# Side-chain swaps in a minibinder against a Pinctada C1q domain-containing protein

The target is a C1q domain-containing protein from Pinctada.

Target sequence: MAIMGNDLVNPSTNHIIIFNHVMTNVGNAYNPYTGTFITPFSGTYFFALALGSPTAAGGHLGIWLQRNGTQVAYLFFDLHSQYWVKRTDTTAIHMKKGDSLYAIILTAAGNHTIAGGLHSNLSGFLIQAD

Starting binder sequence: MSFFYPEEMKKKNKEEKKQAIVSLRGMLEVIFDNFVSVAERQIFQGEDNTEKLELQFEVMKMIIKTIKELQ

Co-folded model of the target and the binder:
Amino acid sequence: MAIMGNDLVNPSTNHIIIFNHVMTNVGNAYNPYTGTFITPFSGTYFFALALGSPTAAGGHLGIWLQRNGTQVAYLFFDLHSQYWVKRTDTTAIHMKKGDSLYAIILTAAGNHTIAGGLHSNLSGFLIQAD
Amino acid sequence: MSFFYPEEMKKKNKEEKKQAIVSLRGMLEVIFDNFVSVAERQIFQGEDNTEKLELQFEVMKMIIKTIKELQ
């Protein structure tokens, strides 16, 4: 189902971002109830994160990509722009079978929104199996 | 959200492969956007991001190869 109508408006810190539109999910590794990817294969992964945030008045928003609670990527939005802001980051990390990966809000202030739909996505690619 | 295991993707049916190609093109765009940002930091802020840029380029090549194999 499309997630375009489901912006995250003023989510609290420690909120895990759930990417509802699952396109490719080998072994059902992504859990849409927890917003976590649990890898079925040990190996080196490449992750790409993109988040869009609509214009807001005087806020900020910081998102970590975490593996088992360890920060592996970070996006920060200074929401003073009158234009949409899109941020991207990429990271390569080793994951053991059963390791978890998720995007989580760790800092937020003022009005802040994460755009739903195709504006915000997380992708992973197994680049080398163990 | 999309996760790609190239060897597993080859086993999928035609419609699943078509969807994977769309998703892989999306991932390629995100990587390229970040590649440009990382390169700009190296050029203008003196950061040494050579290893990251090289890896991003290799992954982009792997994605292109995977798309061609799924067609």

All structures and binding changes described here are computed, and none is confirmed by measurement.

## Design 1: Phe4→Ala/Ser23→Leu

Predicted affinity for this variant falls sharply from that of the starting binder, the initial running best. No reliable complex emerges. Binder Phe4 lies in the N-terminal strand, which hydrogen-bonds to the backbone of target Gly124 and Leu126, while its ring rests against target Thr24 and Phe125. Alanine probably leaves a gap there, though the bulkier leucine at binder position 23 may also interfere.

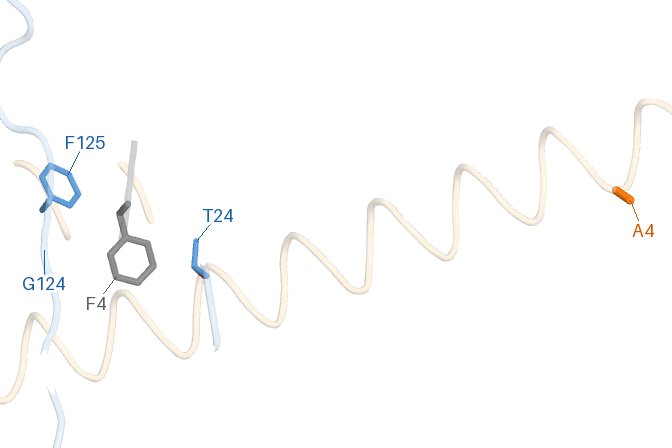
Phe4→Ala overlaid on the earlier pose near target Thr24, Gly124 and Phe125, with the old side chain gray, the new one orange and target residues blue. In every panel, a dashed line is a polar contact in that particular model; the text follows the consensus of the predictions, so the two can differ.

## Design 2: Ser2→Lys/Phe4→Val

In comparison to the running best, this binder shows a large predicted loss of affinity. Its placement is uncertain. Binder Ser2 pairs with the backbone of target Leu122 and Gly124, where a long, charged lysine may fit poorly. Valine suits a strand but cannot match the reach of the Phe4 ring.

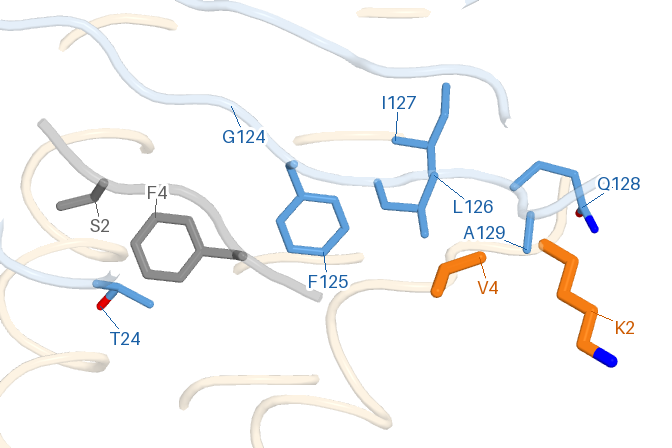
Ser2→Lys/Phe4→Val overlaid on the earlier pose near target Thr24 and Gly124 through Ala129.

## Design 3: Phe4→Tyr/Met62→Lys

When these swaps are introduced, modelled binding declines steeply. Binder Tyr4 keeps the contacts of phenylalanine. Lys62, in the binder's third helix, still meets target Phe125 and Ile127 and adds a hydrogen bond to the latter's backbone. Placing a hydroxyl and a charge against this nonpolar patch may cost more than the bond returns.

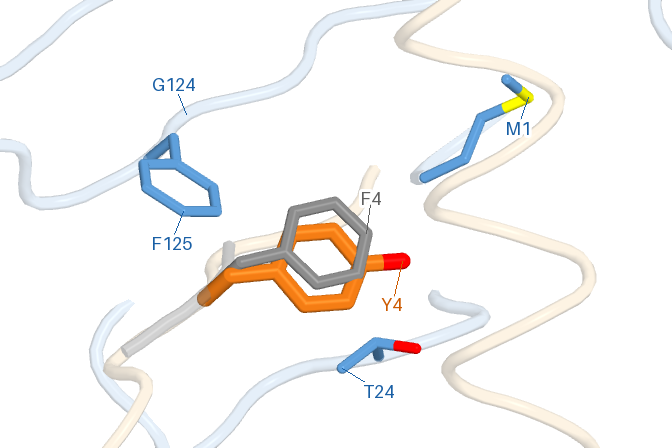
Phe4→Tyr with target Met1, Thr24, Gly124 and Phe125.

## Design 4: Ser23→Ala/Asn34→Leu

With this pair, binding is expected to decrease greatly relative to the running best. The binder finds no dependable position. Asn34, in its second helix, hydrogen-bonds to target Thr88 and Thr90, which a leucine side chain cannot do. That seems the likelier cause, since binder Ser23 only grazes target Met23.

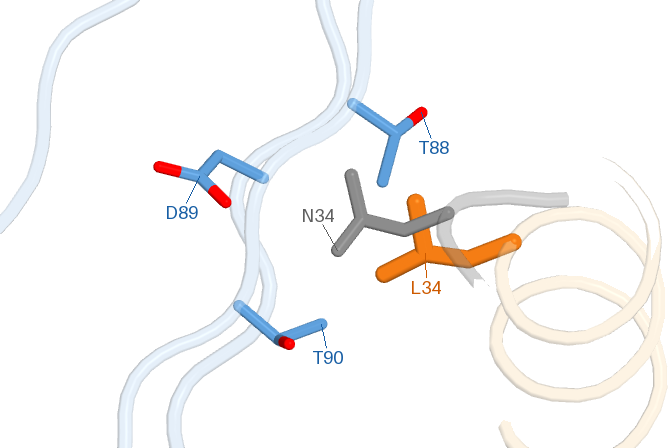
Asn34→Leu with target Thr88, Asp89 and Thr90.

## Design 5: Gln19→Leu/Ser37→Glu

Predicted affinity for this variant goes up, and it becomes the running best. Both swaps lie in the binder's second helix. Gln19 rests against target Met23, whereas Leu19 only brushes target Thr24, and binder Glu37 comes just within reach of target Thr88. Elsewhere, binder Glu8 gains contact with target Phe41, and binder Asp33 loses its hydrogen bond to Thr88. These contacts do not clearly explain the gain.

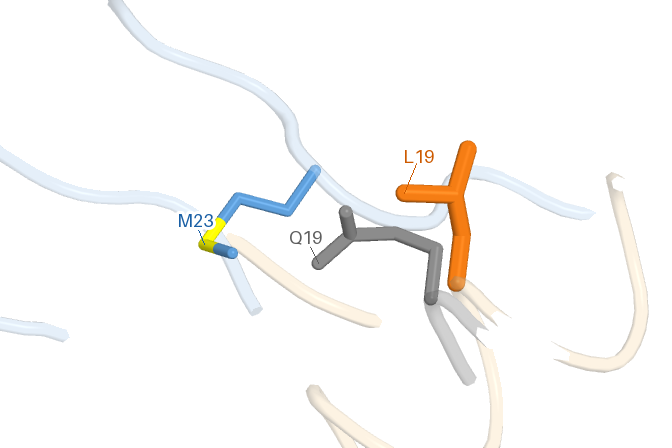
Gln19→Leu with target Met23.

## Design 6: Ser23→Gly/Ile63→Val

Compared with the running best, this binder shows a predicted gain in affinity, and both swaps carry forward. Binder Gly23 retains only a faint contact with target Met23. Binder Val63 meets target Phe125 as isoleucine does, and binder Thr66 now joins it. The smaller residues may let the helices settle differently, but neither swap is tested alone.

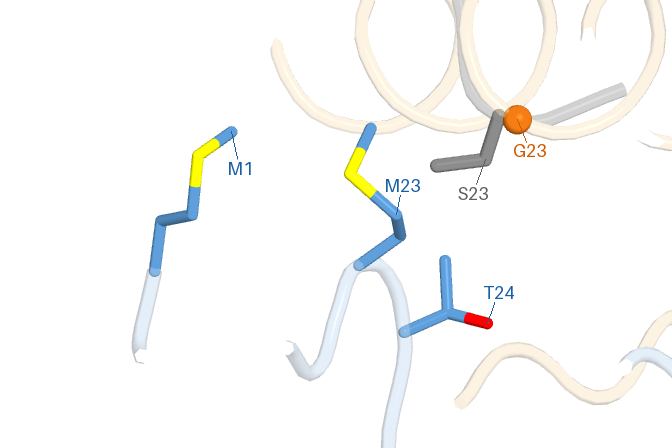
Ser23→Gly with target Met1, Met23 and Thr24.

## Design 7: Ser2→Thr/Asp33→Gly/Leu55→Ala

When these swaps enter the running best, predicted binding declines severely. No trustworthy arrangement results. Alanine shortens binder Leu55, which lies against target Phe46. Glycine may loosen the helix at binder Asp33, near target Lys86 and Thr88, and threonine adds a branch to the paired strand. Any of the three could contribute.

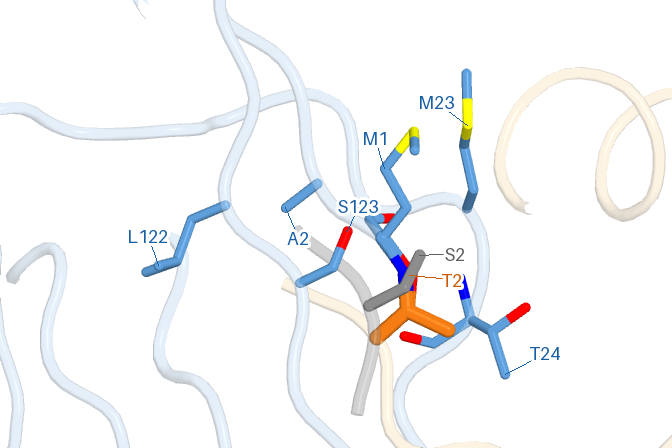
Ser2→Thr with target Met1, Ala2, Met23, Thr24, Leu122 and Ser123.

## Design 8: Glu8→Met/Met27→His/Val59→Lys

For this variant, binding is expected to decrease greatly. The complex is poorly defined. Binder Met27 spreads across target Phe46, Ala48 and Ser123 through Phe125, while binder Val59 meets target Phe46 and Ile127. Polar histidine and charged lysine probably suit this largely nonpolar surface badly. The effect of replacing binder Glu8, beside target Phe41, cannot be separated.

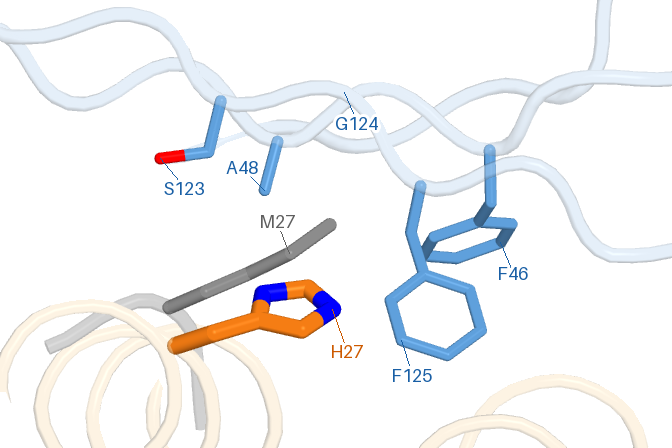
Met27→His overlaid on the earlier pose near target Phe46, Ala48 and Ser123 through Phe125.

## Design 9: Met27→Phe/Val63→Ile

Predicted affinity for this variant drops a long way. Binder Phe27 reaches the same target residues as methionine, and Ile63 still meets target Phe125. However, binder Val59 loses target Ile127, and binder Thr66 loses Phe125. A rigid ring at position 27 may displace the neighboring helix, suggesting that shape matters alongside hydrophobicity.

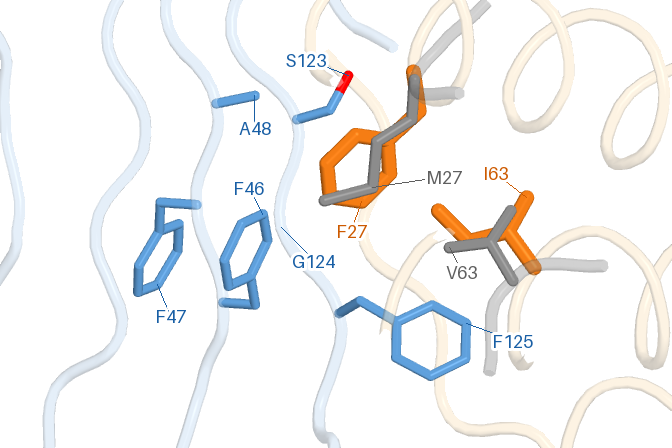
Met27→Phe/Val63→Ile with target Phe46 through Ala48 and Ser123 through Phe125.

## Design 10: Phe3→Leu/Glu37→Ser

In comparison to the running best, this binder shows essentially no change in predicted affinity, and the swaps are not kept. Binder Leu3 retains target Phe37 and Gly124 and trades Phe47 for Tyr45, while binder Met1 picks up Phe47. This aromatic cluster apparently accepts another sizeable hydrophobic residue. Binder Ser37 gives up glutamate's marginal contacts with target Lys86 through Thr88.

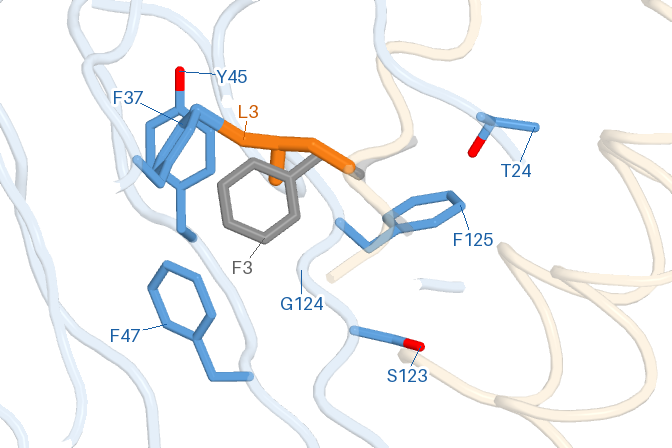
Phe3→Leu with target Thr24, Phe37, Tyr45, Phe47 and Ser123 through Phe125.

## Design 11: Glu8→Asn/Asn34→Ser/Gln56→Ile

When these swaps are introduced, modelled binding declines sharply. The binder cannot be placed with assurance. Serine is probably too short to reproduce the hydrogen bonds from binder Asn34 to target Thr88 and Thr90, and isoleucine cannot replace the bond from binder Gln56 to Thr90. Binder position 8, beside target Phe41, also shortens.

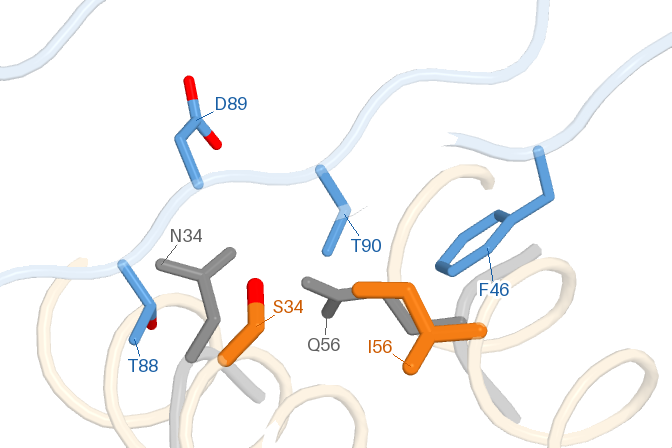
Asn34→Ser/Gln56→Ile with target Phe46 and Thr88 through Thr90.

## Design 12: Ser2→Thr/Ala20→Leu

With this pair, binding is expected to decrease relative to the running best. Binder Thr2 keeps the strand pairing and adds hydrogen bonds to the backbone of target Met1 and Ala2. Binder Leu20 meets target Thr24 more fully than alanine does, but binder Met1 loses its backbone bond to target Met23. The added bulk may crowd this corner.

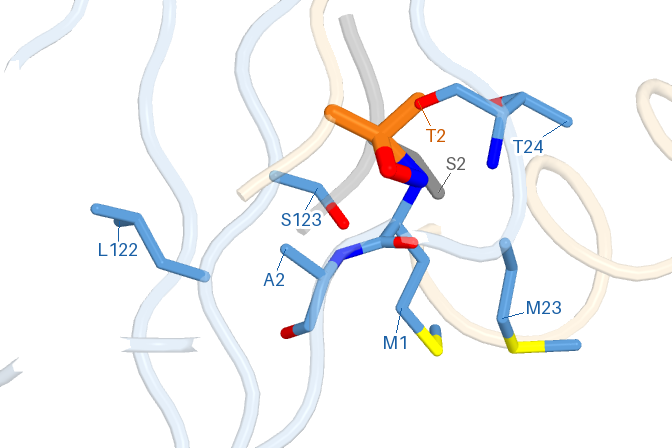
Ser2→Thr with target Met1, Ala2, Met23, Thr24, Leu122 and Ser123.

## Design 13: Tyr5→Asp/Met9→Leu/Val63→Ile

Predicted affinity for this variant rises, making it the running best. Tyr5, in the loop after the binder's strand, contacts target Val26, Pro40, Phe41, Tyr45 and Leu126, of which Asp5 keeps only Val26. Binder Leu9 sits more firmly against Val26 than methionine does, and binder Met1 shifts its backbone bond to target Phe19. The strand may seat better, although no single swap can be credited.

Binder Ile63 still meets target Phe125. Its return here points to Phe27 as the likelier liability in design 9.

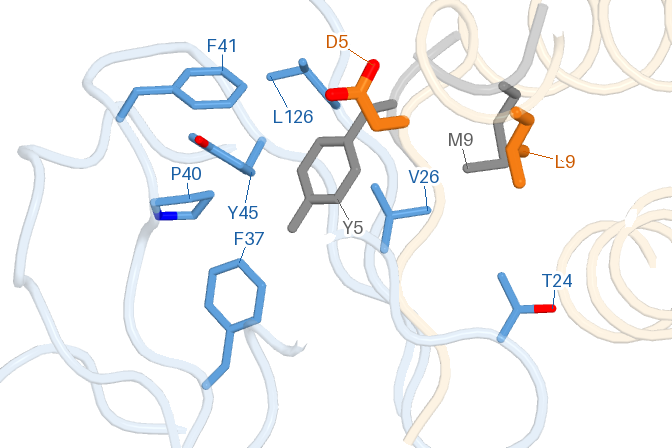
Tyr5→Asp/Met9→Leu with target Thr24, Val26, Phe37, Pro40, Phe41, Tyr45 and Leu126.

## Design 14: Asp5→Leu/Glu37→Ser

Against the running best, this binder shows a predicted loss of affinity. Binder Leu5 adds contacts with target Phe41 and Leu126, but binder Phe3 loses Leu126, and binder Met1 loses its bond to target Phe19. Since Glu37→Ser also appears in the neutral design 10, leucine is the likelier cause, perhaps by shifting the strand.

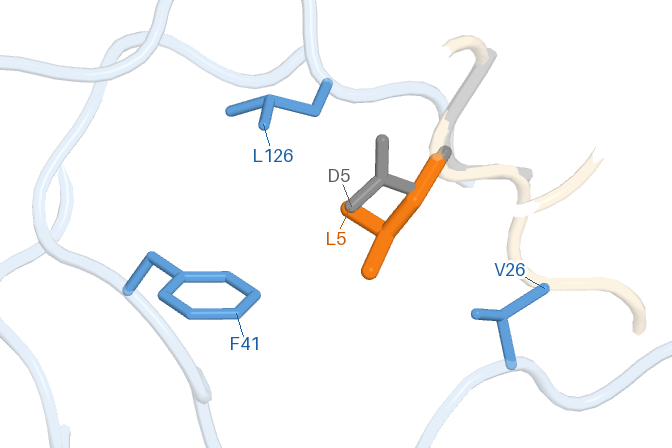
Asp5→Leu with target Val26, Phe41 and Leu126.

## Design 15: Phe3→Asn/Asp5→Val/Asn34→Leu

When these swaps enter the running best, predicted binding declines steeply. No convincing complex forms. Asparagine puts a small polar group where binder Phe3 lies among target Val26, Ala29, Phe37, Tyr45 and Leu126. Leucine again removes the side-chain hydrogen bonding of binder Asn34. Either could account for the loss, leaving the role of binder Val5 unclear.

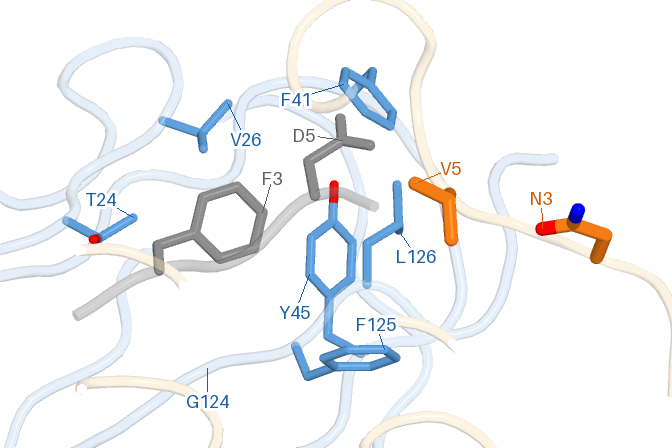
Phe3→Asn/Asp5→Val overlaid on the earlier pose near target Thr24, Val26, Phe41, Tyr45 and Gly124 through Leu126.

## Design 16: Val59→Leu/Met62→Ile

For this variant, binding is expected to decrease greatly. Its position on the target is unresolved. Binder Val59 and Met62 together cover target Phe46, Phe125 and Ile127. Both replacements are hydrophobic, so the longer leucine or the branched isoleucine presumably disturbs a close fit.

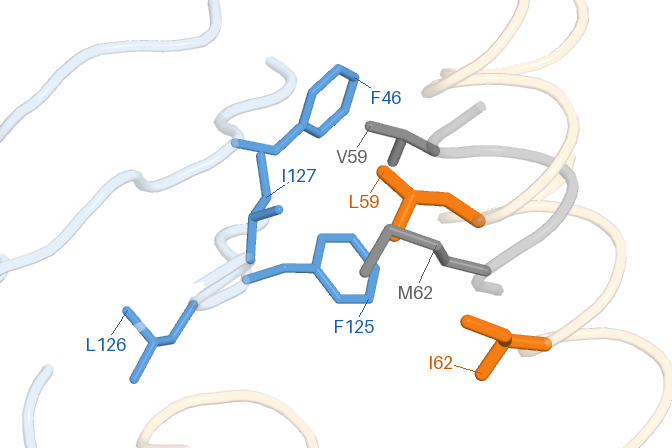
Val59→Leu/Met62→Ile with target Phe46 and Phe125 through Ile127.

## Design 17: Phe4→Tyr/Ala20→Tyr

Predicted affinity for this variant goes far down. The model yields no reliable placement. Binder Phe4 and Ala20 both border target Thr24, so an added hydroxyl and a new ring may compete for limited space.

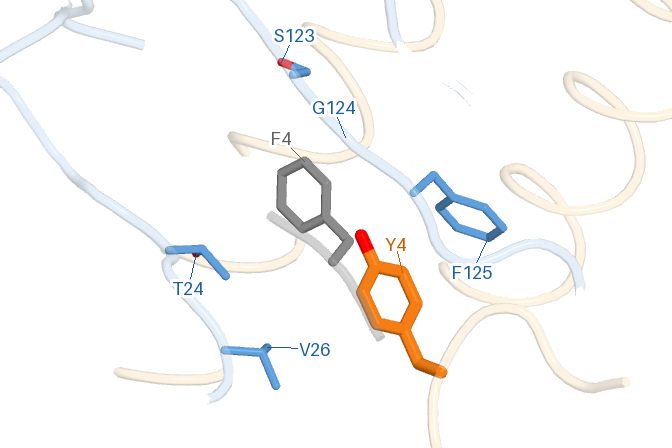
Phe4→Tyr overlaid on the earlier pose near target Thr24, Val26 and Ser123 through Phe125.

## Design 18: Leu19→Val/Met27→Arg

In comparison to the running best, this binder shows a large predicted loss of affinity. Its bound position is again uncertain. Arginine would bury a charge where binder Met27 covers target Phe46, Ala48 and Phe125. Valine may also weaken the contact that binder Leu19 now makes with target Met23.

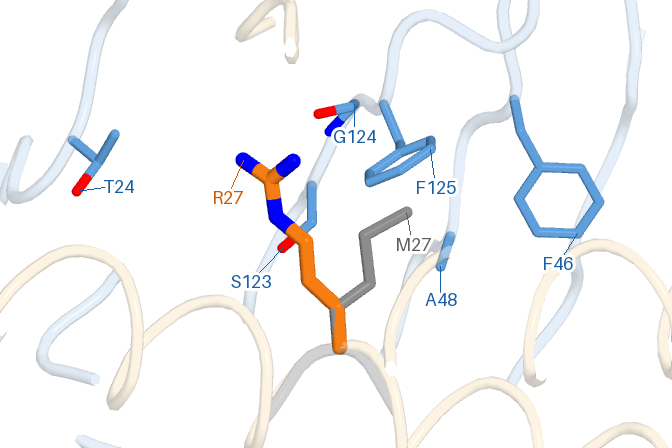
Met27→Arg overlaid on the earlier pose near target Thr24, Phe46, Ala48 and Ser123 through Phe125.

## What the predictions favor

Design 13 is the overall best, with a confidently modelled interface and far better predicted binding than the start. It carries Tyr5→Asp/Met9→Leu/Gln19→Leu/Ser23→Gly/Ser37→Glu, with position 63 back at isoleucine.

Final binder sequence: MSFFDPEELKKKNKEEKKLAIVGLRGMLEVIFDNFVEVAERQIFQGEDNTEKLELQFEVMKMIIKTIKELQ

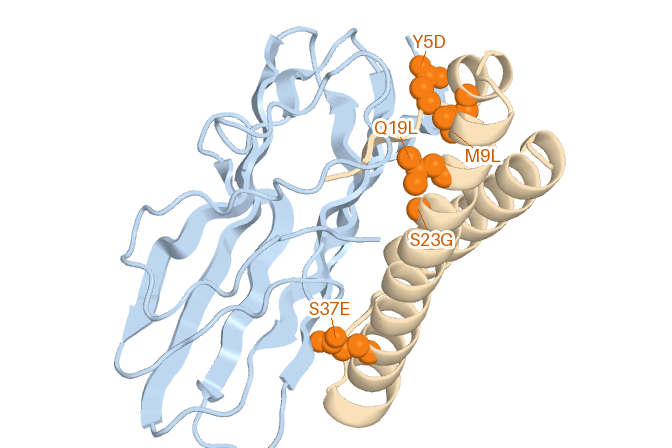
The final complex, with the target pale blue, the binder pale orange and side chains that differ from the start as orange spheres.

Because every design combines swaps, the preferences at individual positions are inferences. The predictions favor a binder strand paired with target Leu122, Gly124 and Leu126, with serine at position 2, phenylalanine or leucine at 3, and phenylalanine at 4. Aspartate at binder position 5 and leucine at 9 suit the area around target Val26.

The nonpolar face formed by target Phe46, Ala48, Phe125 and Ile127 favors the close fit of binder Met27, Val59 and Met62, with isoleucine or valine at 63. Target Thr88 through Thr90 call for polar partners, supplied by binder Asn34, Gln56 and Lys52, the last forming a salt bridge with target Asp89.

The predictions argue against charges or altered shapes on the nonpolar face, bulk at binder positions 20 and 23, and replacement of binder Phe4 or Asn34. Extra contacts alone are a poor guide, as several designs gain them and still lose predicted affinity.